# Designing an antibody against a bacterial mRNA 3'-end processing factor

The binder covers a surface of short helices and loops on a bacterial mRNA 3'-end processing factor, where nonpolar side chains lie among charged ones. All structures and binding effects described here come from computer prediction, not from experiment.

Target: MAHANPIQIQKYLKGVDYPAHKADLIKNAKKMGADDNVCASLEQLPDKEFQTPADVSEEFKGNSDDQVRH

Starting antibody variable domains: VH: EVQLVESGAEVKKPGASVKVSCKASGYTFTNYAMHWVRQAPGQRLEWMGWILVKYDKPKYSQKFQDRVTITRDTSASTAYMELSSLRSEDTAIYYCARLPEFFNWYYEDDDDEEEDYWGQGTLVTVSS VL: QSALTQPASVSGSPGQSITISCTGTSSDVERFYFVSWFQQHPGKAPKLMLYDNSKRASGVSSRFSGSKSGNTASLTISGLQAEDEADYYCSSPVNVLRMVFGGGTKLTVL

Predicted starting complex, target first:
């Protein structure tokens, strides 16, 4: 199973008005032409209100050195 | 045209703080992140951090996170970087920059060529 | 955080092609998704040459090209010219929300 790259996911979230919920992110991603892998990754997000694009990216930190070094 | 104009050179003593300003013009300031990058004489570029201008949300390099504060004033189209507890090793040129990055807060066509924009650099000298 | 690894220096003669490498750790997929290259002449601010691995910035000569494979990105300069003598830095994202510069490579044109 392929995981979408967090940086690539943000490409499909351009233009989202924050604060935003998961459903709003997925709607925007589909509008931007996101494939099933990107949409599946967004579906794994917690069902909460995200205040900034950076807060969405924080949920994908498990793939980075910064996450390892906490 | 896009311009980033930084505040003038500063001389500081160890233990002091410095706050460098970066005034942006020629574009919608809130649509882009602003980066801060420094370079000590003869040394490599070091990324210090950035700020999501629209959201007042900074992120810092691990090296500097205990001493750096990045802020902005949207009414003045100005970003700021403050570095505290200065040491002689902090003697460097400090740049603000609008760089290509993995976030784009405004919907634009990604097929256009990108440009970077840098301030002129602010020399901060830390000496006793 | 950790610098991306670049050779300290490379050299070439006018008209030749040279390649500068930029290598990160294999465990950070984000590190090489969006790789940029900057040129810096002495006393000047850096200037973007390539972004998104291989896209040329505005006004950059087609002599500059970029690629990546796995955890290594490459900048290639063909038809080397005296004015290409400069320091070259790669950059990439680290841990999603941060970026890093490589240690820099001094290009000498002999």
């Amino acid at each position: 199973m392929a995981h979408a790259n967090p940086i690539q996911i943000q490409k499909y979230l351009k233009g989202v008005d924050y604060p935003a919920h998961k459903a709003d992110l997925i709607k925007n991603a589909k509008k931007m032409g996101a494939d099933d892998n990107v949409c599946a990754s967004l579906e794994q997000l917690p069902d909460k209100e995200f205040q900034t694009p950076a807060d969405v990216s924080e949920e994908f930190k498990g793939n980075s050195d910064d996450q390892v070094r906490h | 045209e896009v311009q980033l104009v930084e505040s003038g050179a500063e001389v500081k003593k160890p233990g002091a703080s410095v706050k460098v300003s970066c005034k942006a013009s020629g574009y919608t300031f809130t649509n882009y992140a602003m980066h801060w990058v420094r370079q000590a004489p003869g040394q490599r570029l070091e990324w210090m951090g950035w700020i999501l201008v629209k959201y007042d949300k900074p992120k810092y390099s691990q090296k500097f996170q205990d001493r750096v504060t990045i802020t902005r004033d949207t009414s003045a189209s100005t970003a700021y970087m403050e570095l505290s507890s200065l040491r002689s090793e902090d003697t460097a040129i400090y740049y603000c920059a609008r760089l290509p990055e993995f976030f784009n807060w405004y919907y634009e066509d990604d097929d256009d060529e990108e440009e970077d924009y840098w301030g002129q650099g602010t020399l901060v000298t830390v000496s006793s | 955080q950790s610098a991306l690894t670049q050779p300290a220096s490379v050299s070439g003669s006018p008209g030749q092609s040279i390649t500068i490498s930029c290598t990160g750790t294999s465990s950070d997929v984000e590190r090489f998704y969006f790789v940029s290259w900057f040129q810096q002449h002495p006393g000047k601010a850096p200037k973007l040459m390539l972004y998104d691995n291989s896209k040329r910035a505005s006004g950059v000569s087609s002599r500059f090209s970029g690629s990546k494979s796995g955890n290594t990105a490459s900048l290639t300069i063909s038809g080397l010219q005296a004015e290409d003598e400069a320091d070259y830095y790669c950059s990439s994202p680290v841990n999603v929300l941060r970026m890093v510069f490589g240690g820099g490579t001094k290009l000498t044109v002999l």

Numbering runs sequentially along each chain. Residues marked heavy or light are the binder's, and all others are the target's. Each variant is built on and compared with the reference, the best design so far.

## 1. Light 93, 94 and 96

Light proline 93 to isoleucine changes a residue resting on Ile7, light valine 94 to threonine one without steady contact, and light valine 96 to asparagine one touching Pro6 and Ser57. Does predicted binding go up, down or stay flat?

Up, and this variant becomes the reference. Light Ile93 stays on Ile7, light Thr94 remains free, and light Asn96 grazes Lys61 and Ser64. The binder shifts, bringing heavy Leu52 onto Pro53 and heavy Phe103 onto Pro53 and Ala54. That nonpolar packing may explain the gain, but no single change can be credited.

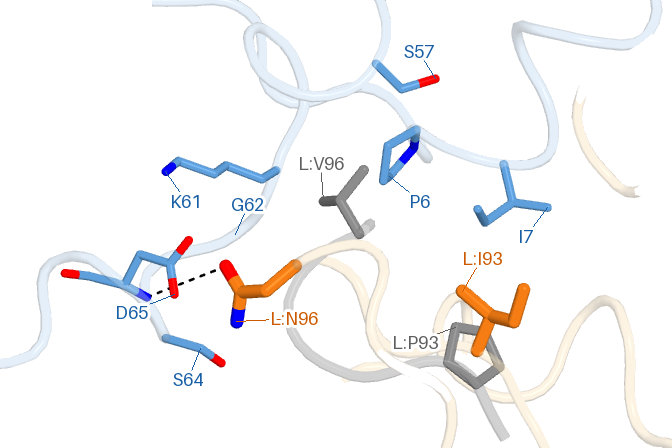
Light valine 96 to asparagine and proline 93 to isoleucine near Pro6, Ile7 and Lys61, with old side chains gray, new ones orange and target residues blue. Here and below, any dashes link polar atoms that lie close in one sampled model; a bond that most other predictions lack is treated as absent in the text.

## 2. Heavy 107 and light 95

Heavy Tyr107 lies against Lys14, while light Asn95 brushes Pro6 and Lys61. With heavy tyrosine 107 to aspartate and light asparagine 95 to isoleucine, would predicted binding remain the same?

No, it would decrease. Light Ile95 meets Lys61, but heavy Asp107 hardly reaches Lys14 despite their opposite charges. Heavy-chain contacts with Pro53, Gly15 and Tyr18 disappear, suggesting a looser fit.

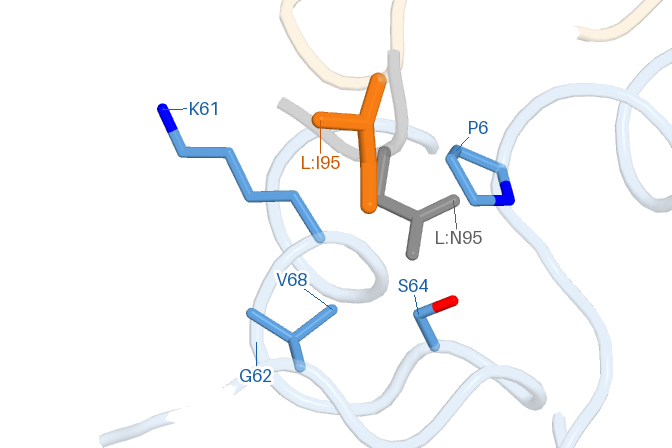
Light asparagine 95 to isoleucine near Pro6 and Lys61.

## 3. Light 33

Light Tyr33 only skims Asn5. Does light tyrosine 33 to valine reduce modelled binding?

No, it holds, and the reference stays. Light Val33 and light Phe34 settle against Gln8, while heavy Asn104 loses a backbone hydrogen bond to Gly15. The ring appears dispensable here.

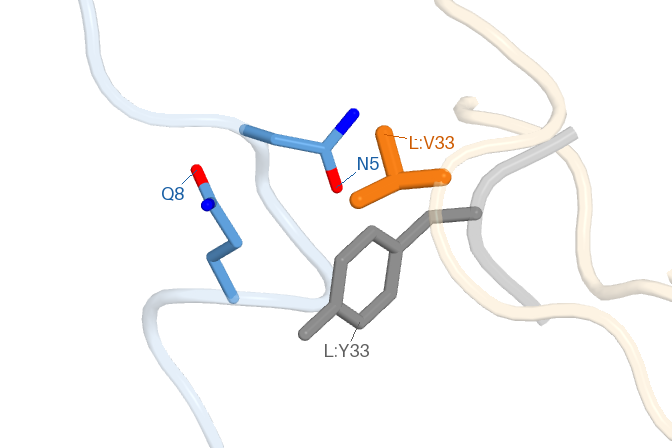
Light tyrosine 33 to valine beside Asn5 and Gln8.

## 4. Light 97

Light Leu97 sits against Ala54, Ser57 and Glu58. Is light leucine 97 to alanine positive, negative or null for predicted affinity?

Negative, most likely. Light Ala97 only grazes Ile7, and heavy-chain contacts with Gly15 and Tyr18 go. A methyl group is probably too short to cover the helix as leucine does.

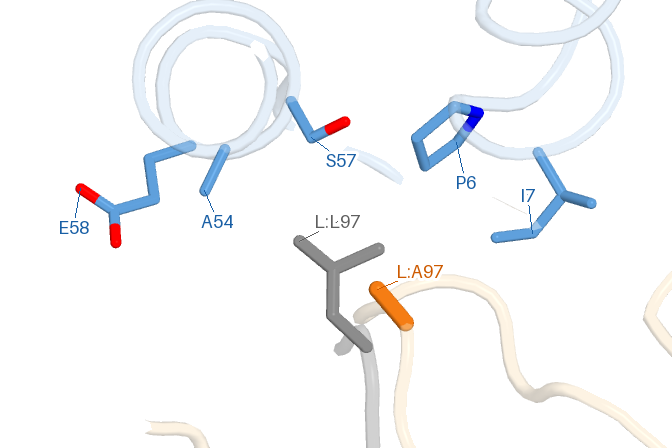
Light leucine 97 to alanine near Ala54, Ser57 and Glu58.

## 5. Heavy 107, light 31 and 95

Heavy Tyr107 touches Lys14, light Arg31 has no steady partner, and light Asn95 brushes Pro6 and Lys61. Do heavy tyrosine 107 to phenylalanine, light arginine 31 to threonine and light asparagine 95 to tryptophan tighten predicted binding?

No, they loosen it. Light Trp95 leans on Lys61, but the other two new residues hold no contact, and packing on Pro53, Tyr18 and Glu58 is reduced. As in variant 2, heavy 107 and light 95 change together, so their effects cannot be separated.

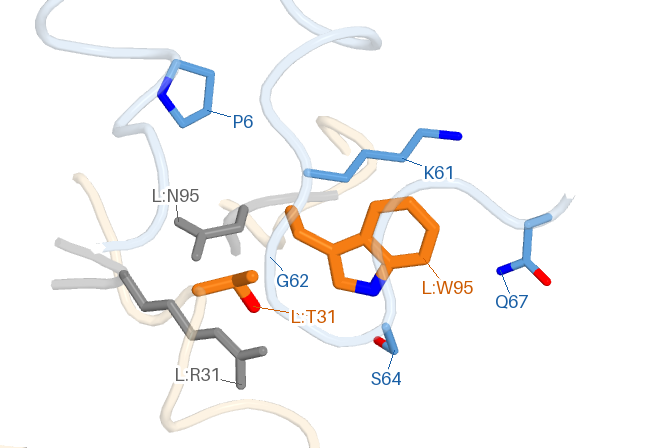
Light asparagine 95 to tryptophan and arginine 31 to threonine near Pro6, Lys61 and Gln67.

## 6. Heavy 55

Heavy Tyr55 nestles against Tyr18, Thr52 and Pro53. Does heavy tyrosine 55 to phenylalanine send computed binding up, down or neither?

Up, making this the reference. The ring keeps all three partners, and light Asn96 and light Leu97 gain Lys61, though the Gly15 backbone bond is lost. This largely nonpolar patch probably suits a ring with no hydroxyl to strip of water.

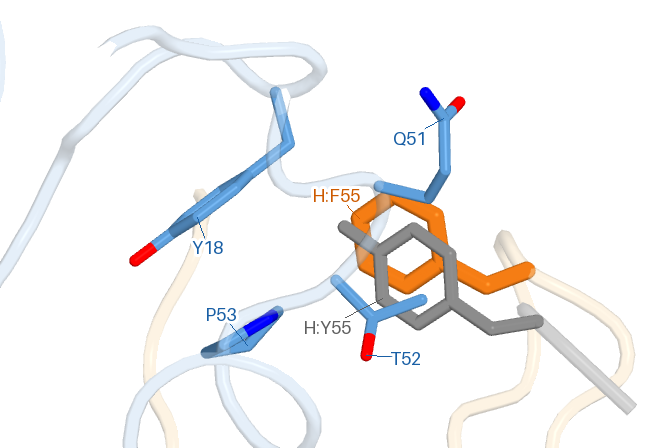
Heavy tyrosine 55 to phenylalanine against Tyr18, Thr52 and Pro53.

## 7. Heavy 102

Heavy Phe102 just reaches Gln10. If heavy phenylalanine 102 to leucine were the only difference, would predicted binding remain the same?

Yes, roughly, so the reference stands. Heavy Leu102 rests on Ile7, while heavy Leu52 leaves Pro53. One hydrophobic side chain seems able to replace another here.

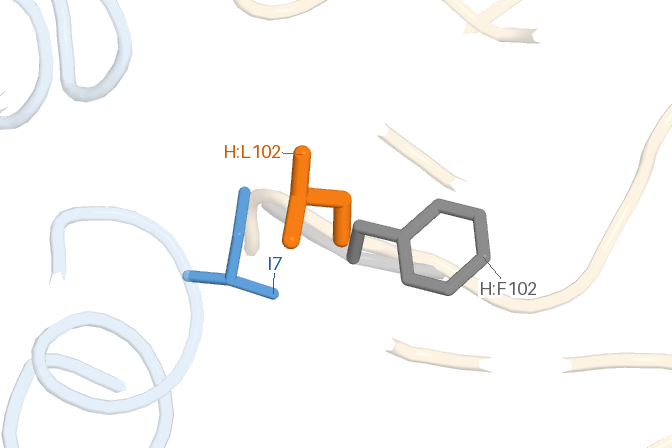
Heavy phenylalanine 102 to leucine beside Ile7.

## 8. Heavy 52, light 34 and 95

Heavy Leu52 touches Pro53, light Phe34 touches Ile7, and light Asn95 meets Pro6 and hydrogen-bonds to Ser64. Do heavy leucine 52 to methionine, light phenylalanine 34 to lysine and light asparagine 95 to glycine reduce modelled binding?

Yes, sharply. Heavy Met52 spans Thr52, Pro53 and Ala54, but light Gly95 loses its contacts and its neighbors leave Lys61. Light Lys34 places a charged residue against nonpolar Ile7. Either light-chain change could be costly.

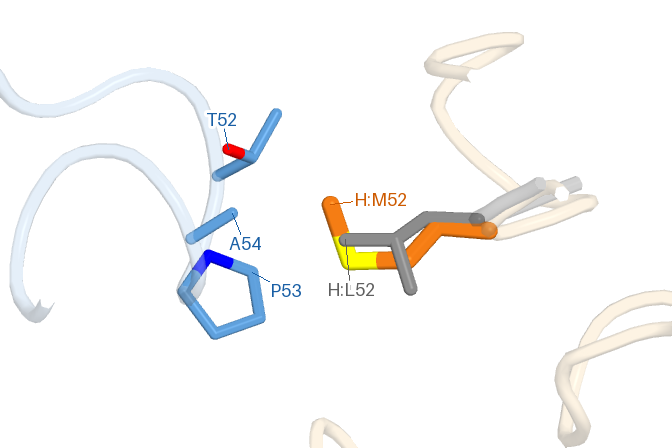
Heavy leucine 52 to methionine near Thr52, Pro53 and Ala54.

## 9. Heavy 53 and 114

Neither heavy Val53 nor heavy Glu114 steadily touches the target. Are heavy valine 53 to isoleucine and heavy glutamate 114 to aspartate positive, negative or null for predicted affinity?

Null, most likely, and neither is kept. Both conservative replacements stay off the target. Gains elsewhere, including a salt bridge from light Asp52 to Lys11, bring no clear benefit.

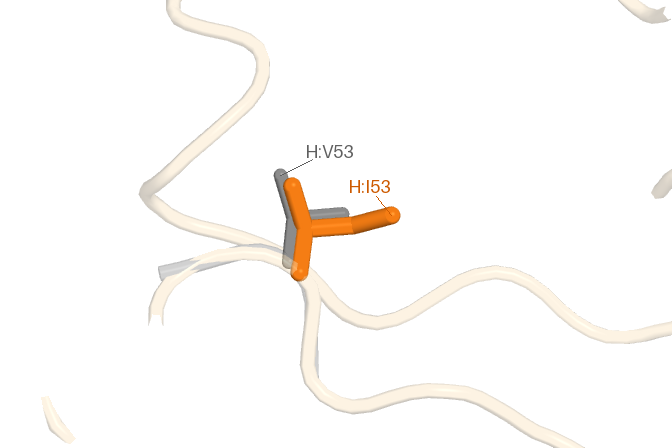
Heavy valine 53 to isoleucine, with no target residue close enough to draw.

## 10. Heavy 54 and 104, light 33

Heavy Lys54 skims Asp17 and Tyr18, heavy Asn104 touches Lys14, and light Tyr33 now covers Asn5 and Ile7. With heavy lysine 54 to proline, heavy asparagine 104 to aspartate and light tyrosine 33 to arginine, is binding predicted to be tighter?

No, far weaker. The variant finds no reliable placement, so its contacts cannot be read. Proline may distort its loop, or either new charge may be poorly accommodated.

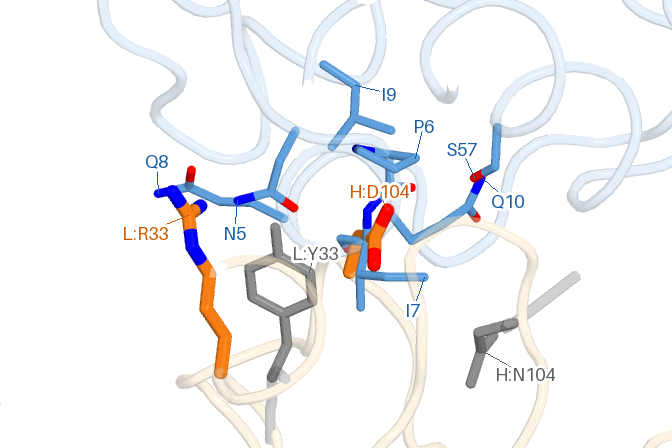
Heavy asparagine 104 to aspartate and light tyrosine 33 to arginine, overlaid on the reference pose near Asn5, Ile7 and Gln10.

## 11. Heavy 102 and 106

Heavy Phe102 grazes Gln10, and heavy Tyr106 grazes Gly15. With heavy phenylalanine 102 to glutamate and heavy tyrosine 106 to isoleucine, is computed binding up, down or flat?

Far down. Neither new residue holds a contact, and the binder shifts, taking heavy Phe103 off Gln10, Pro53 and Ala54. The replaced side chains may help position this loop.

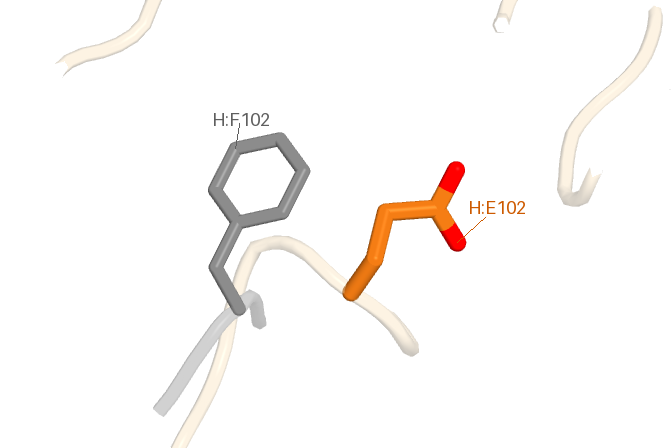
Heavy phenylalanine 102 to glutamate, with no target residue within drawing range.

## 12. Heavy 55 and 103, light 31

Heavy Phe55 covers Tyr18, Thr52 and Pro53, heavy Phe103 covers Gln10, Pro53 and Ala54, and light Arg31 brushes Ser64. After heavy phenylalanine 55 to glutamine, heavy phenylalanine 103 to histidine and light arginine 31 to tyrosine, would predicted binding remain the same?

No, it would fall steeply, with no dependable pose. Swapping both rings around Pro53 for more polar groups is a plausible cause, though neither swap is tested alone.

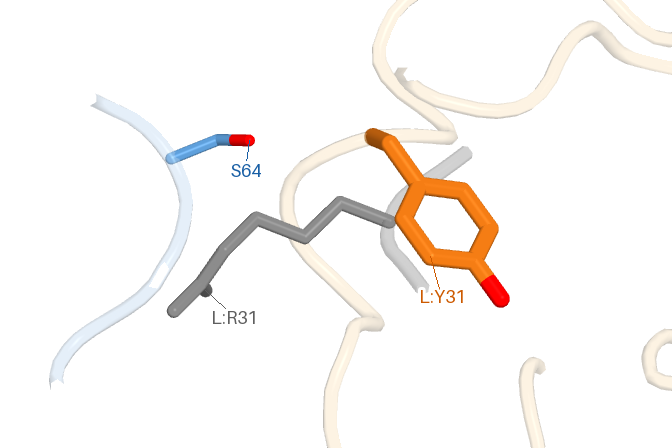
Light arginine 31 to tyrosine, overlaid on the reference pose near Ser64.

## 13. Light 33

Light Tyr33 rests on Asn5 and Ile7. Does light tyrosine 33 to lysine reduce modelled binding?

Yes, greatly. Light Lys33 keeps both partners, while light Asn96 and light Leu97 leave Lys61. Since valine is tolerated earlier, positive charge beside Ile7 is a likelier problem than losing the ring. The arginine in variant 10 fits that reading.

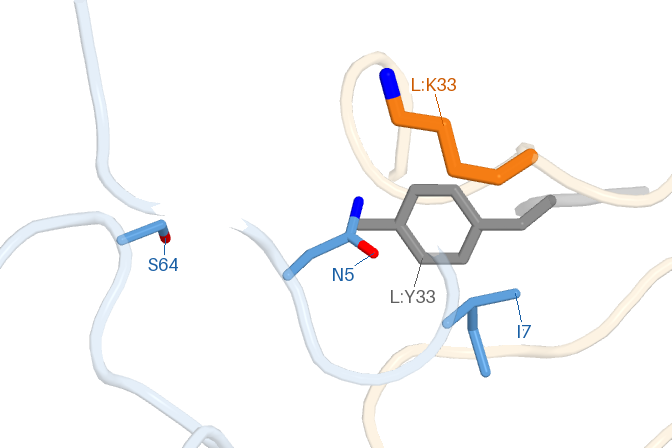
Light tyrosine 33 to lysine near Asn5, Ile7 and Ser64.

## 14. Heavy 55

Heavy Phe55 lies on Tyr18, Thr52 and Pro53. Is heavy phenylalanine 55 to arginine positive, negative or null for predicted affinity?

Strongly negative, most likely. This one change leaves the binding position uncertain. A charged, flexible side chain is probably a poor substitute for a ring packed against tyrosine and proline.

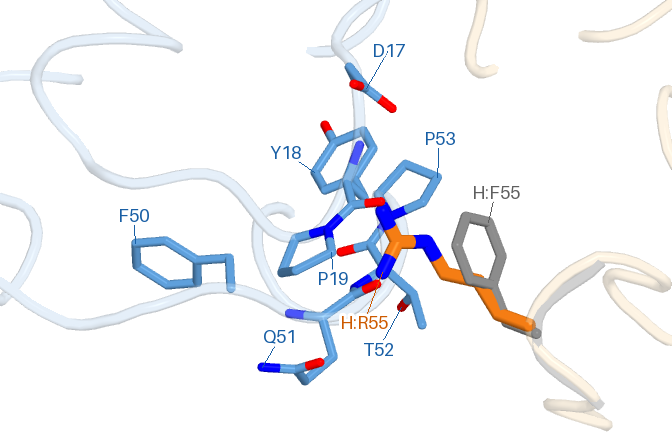
Heavy phenylalanine 55 to arginine, overlaid on the reference pose near Tyr18, Thr52 and Pro53.

## 15. Heavy 58 and light 30

Heavy Pro58 and light Glu30 have no steady partners. Do heavy proline 58 to threonine and light glutamate 30 to glycine tighten predicted binding?

Yes, and this variant becomes the reference. Heavy Thr58 stays off the target, and light Gly30 grazes Asp65. Heavy Lys57 gains Ala54, heavy Phe102 settles on Gln10, and the Gly15 backbone bond returns, though light Leu97 leaves Lys61. Removing an acid near Asp65 may help, as may freeing either backbone.

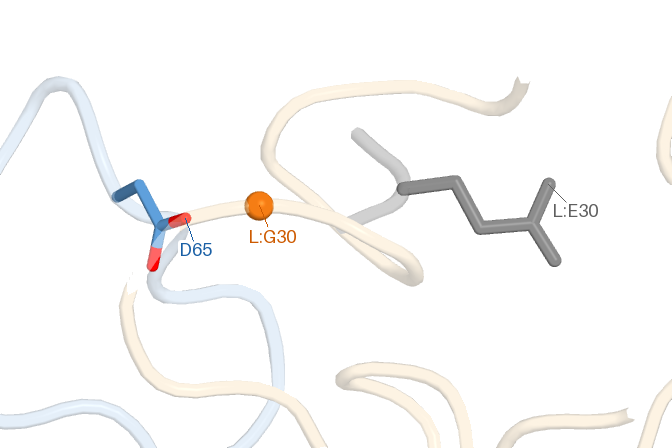
Light glutamate 30 to glycine near Asp65, with the earlier binder overlaid on the variant's pose.

## 16. Light 26

Light Ser26 touches Asp65, shares a backbone hydrogen bond with it, and hydrogen-bonds to Asp66. Does light serine 26 to threonine move computed binding up, down or neither?

Neither, so the reference stays. Light Thr26 keeps both Asp65 contacts but lacks the Asp66 bond, which appears to matter little.

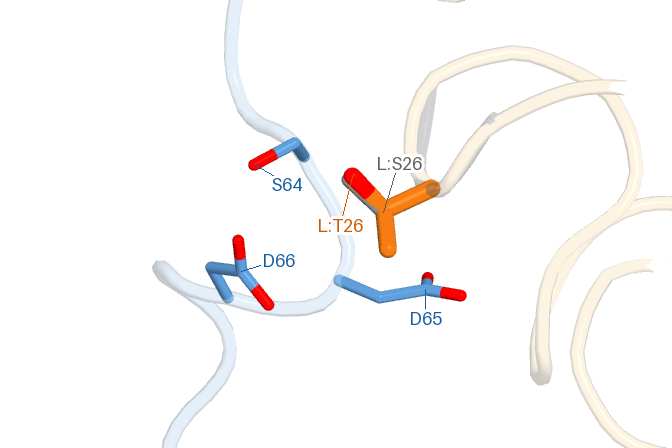
Light serine 26 to threonine beside Ser64, Asp65 and Asp66.

## 17. Heavy 102, light 26 and 32

Heavy Phe102 covers Ile7 and Gln10, light Ser26 bonds to Asp65 and Asp66, and light Phe32 touches Gln8 and Val68 and bonds to Asp65. After heavy phenylalanine 102 to arginine, light serine 26 to arginine and light phenylalanine 32 to asparagine, would predicted binding remain the same?

No, it would drop greatly. The arginines only skim Ile7 and Asp66, respectively. Light Asn32 hydrogen-bonds to Asn5 and Asp65, which apparently cannot offset the packing and bonds given up.

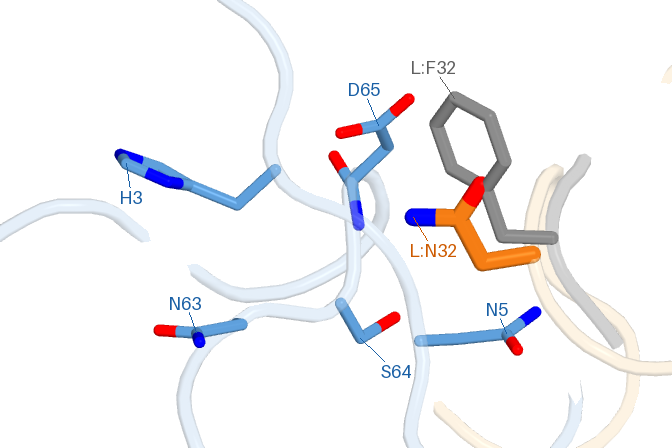
Light phenylalanine 32 to asparagine near Asn5 and Asp65, with the reference overlaid on the variant's pose.

## What this target wants

Variant 15 is the best design, predicted to bind far better than the start through a confidently modelled interface. It carries heavy Phe55 and Thr58, and light Gly30, Ile93, Thr94 and Asn96.

Final sequence: VH: EVQLVESGAEVKKPGASVKVSCKASGYTFTNYAMHWVRQAPGQRLEWMGWILVKFDKTKYSQKFQDRVTITRDTSASTAYMELSSLRSEDTAIYYCARLPEFFNWYYEDDDDEEEDYWGQGTLVTVSS VL: QSALTQPASVSGSPGQSITISCTGTSSDVGRFYFVSWFQQHPGKAPKLMLYDNSKRASGVSSRFSGSKSGNTASLTISGLQAEDEADYYCSSITNNLRMVFGGGTKLTVL

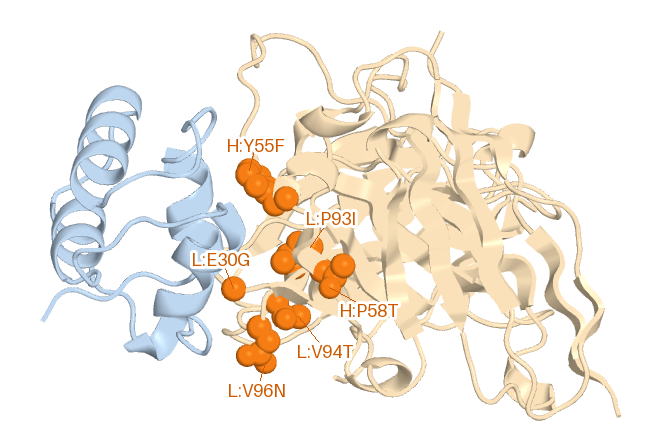
The final complex, with the target pale blue, the binder pale orange and side chains that differ from the start as orange spheres.

The predictions favor nonpolar cover around Pro53 and Ile7. Phenylalanine is the best residue tried at heavy 55, with heavy Leu52 and heavy Phe103 also on Pro53. Near Ile7, heavy 102 accepts phenylalanine or leucine and light 33 accepts tyrosine or valine, alongside light Phe34 and light Ile93. Light 97 prefers leucine to alanine against the helix bearing Ser57 and Glu58.

Polar contacts complete the modelled interface. Heavy Asn104 bonds to Gly15, light Asn95 to Gly62 and Asn63, and serine or threonine at light 26 to Asp65. Heavy Lys57 and heavy Lys59 form salt bridges with Asp55 and Glu58, though their value is untested.

The predictions argue most clearly against arginine at heavy 55, lysine at light 33 and alanine at light 97. With less certainty, because other changes come along, they also discourage charge at heavy 102 or light 34 and replacing light Asn95, heavy Phe103 or heavy Tyr107.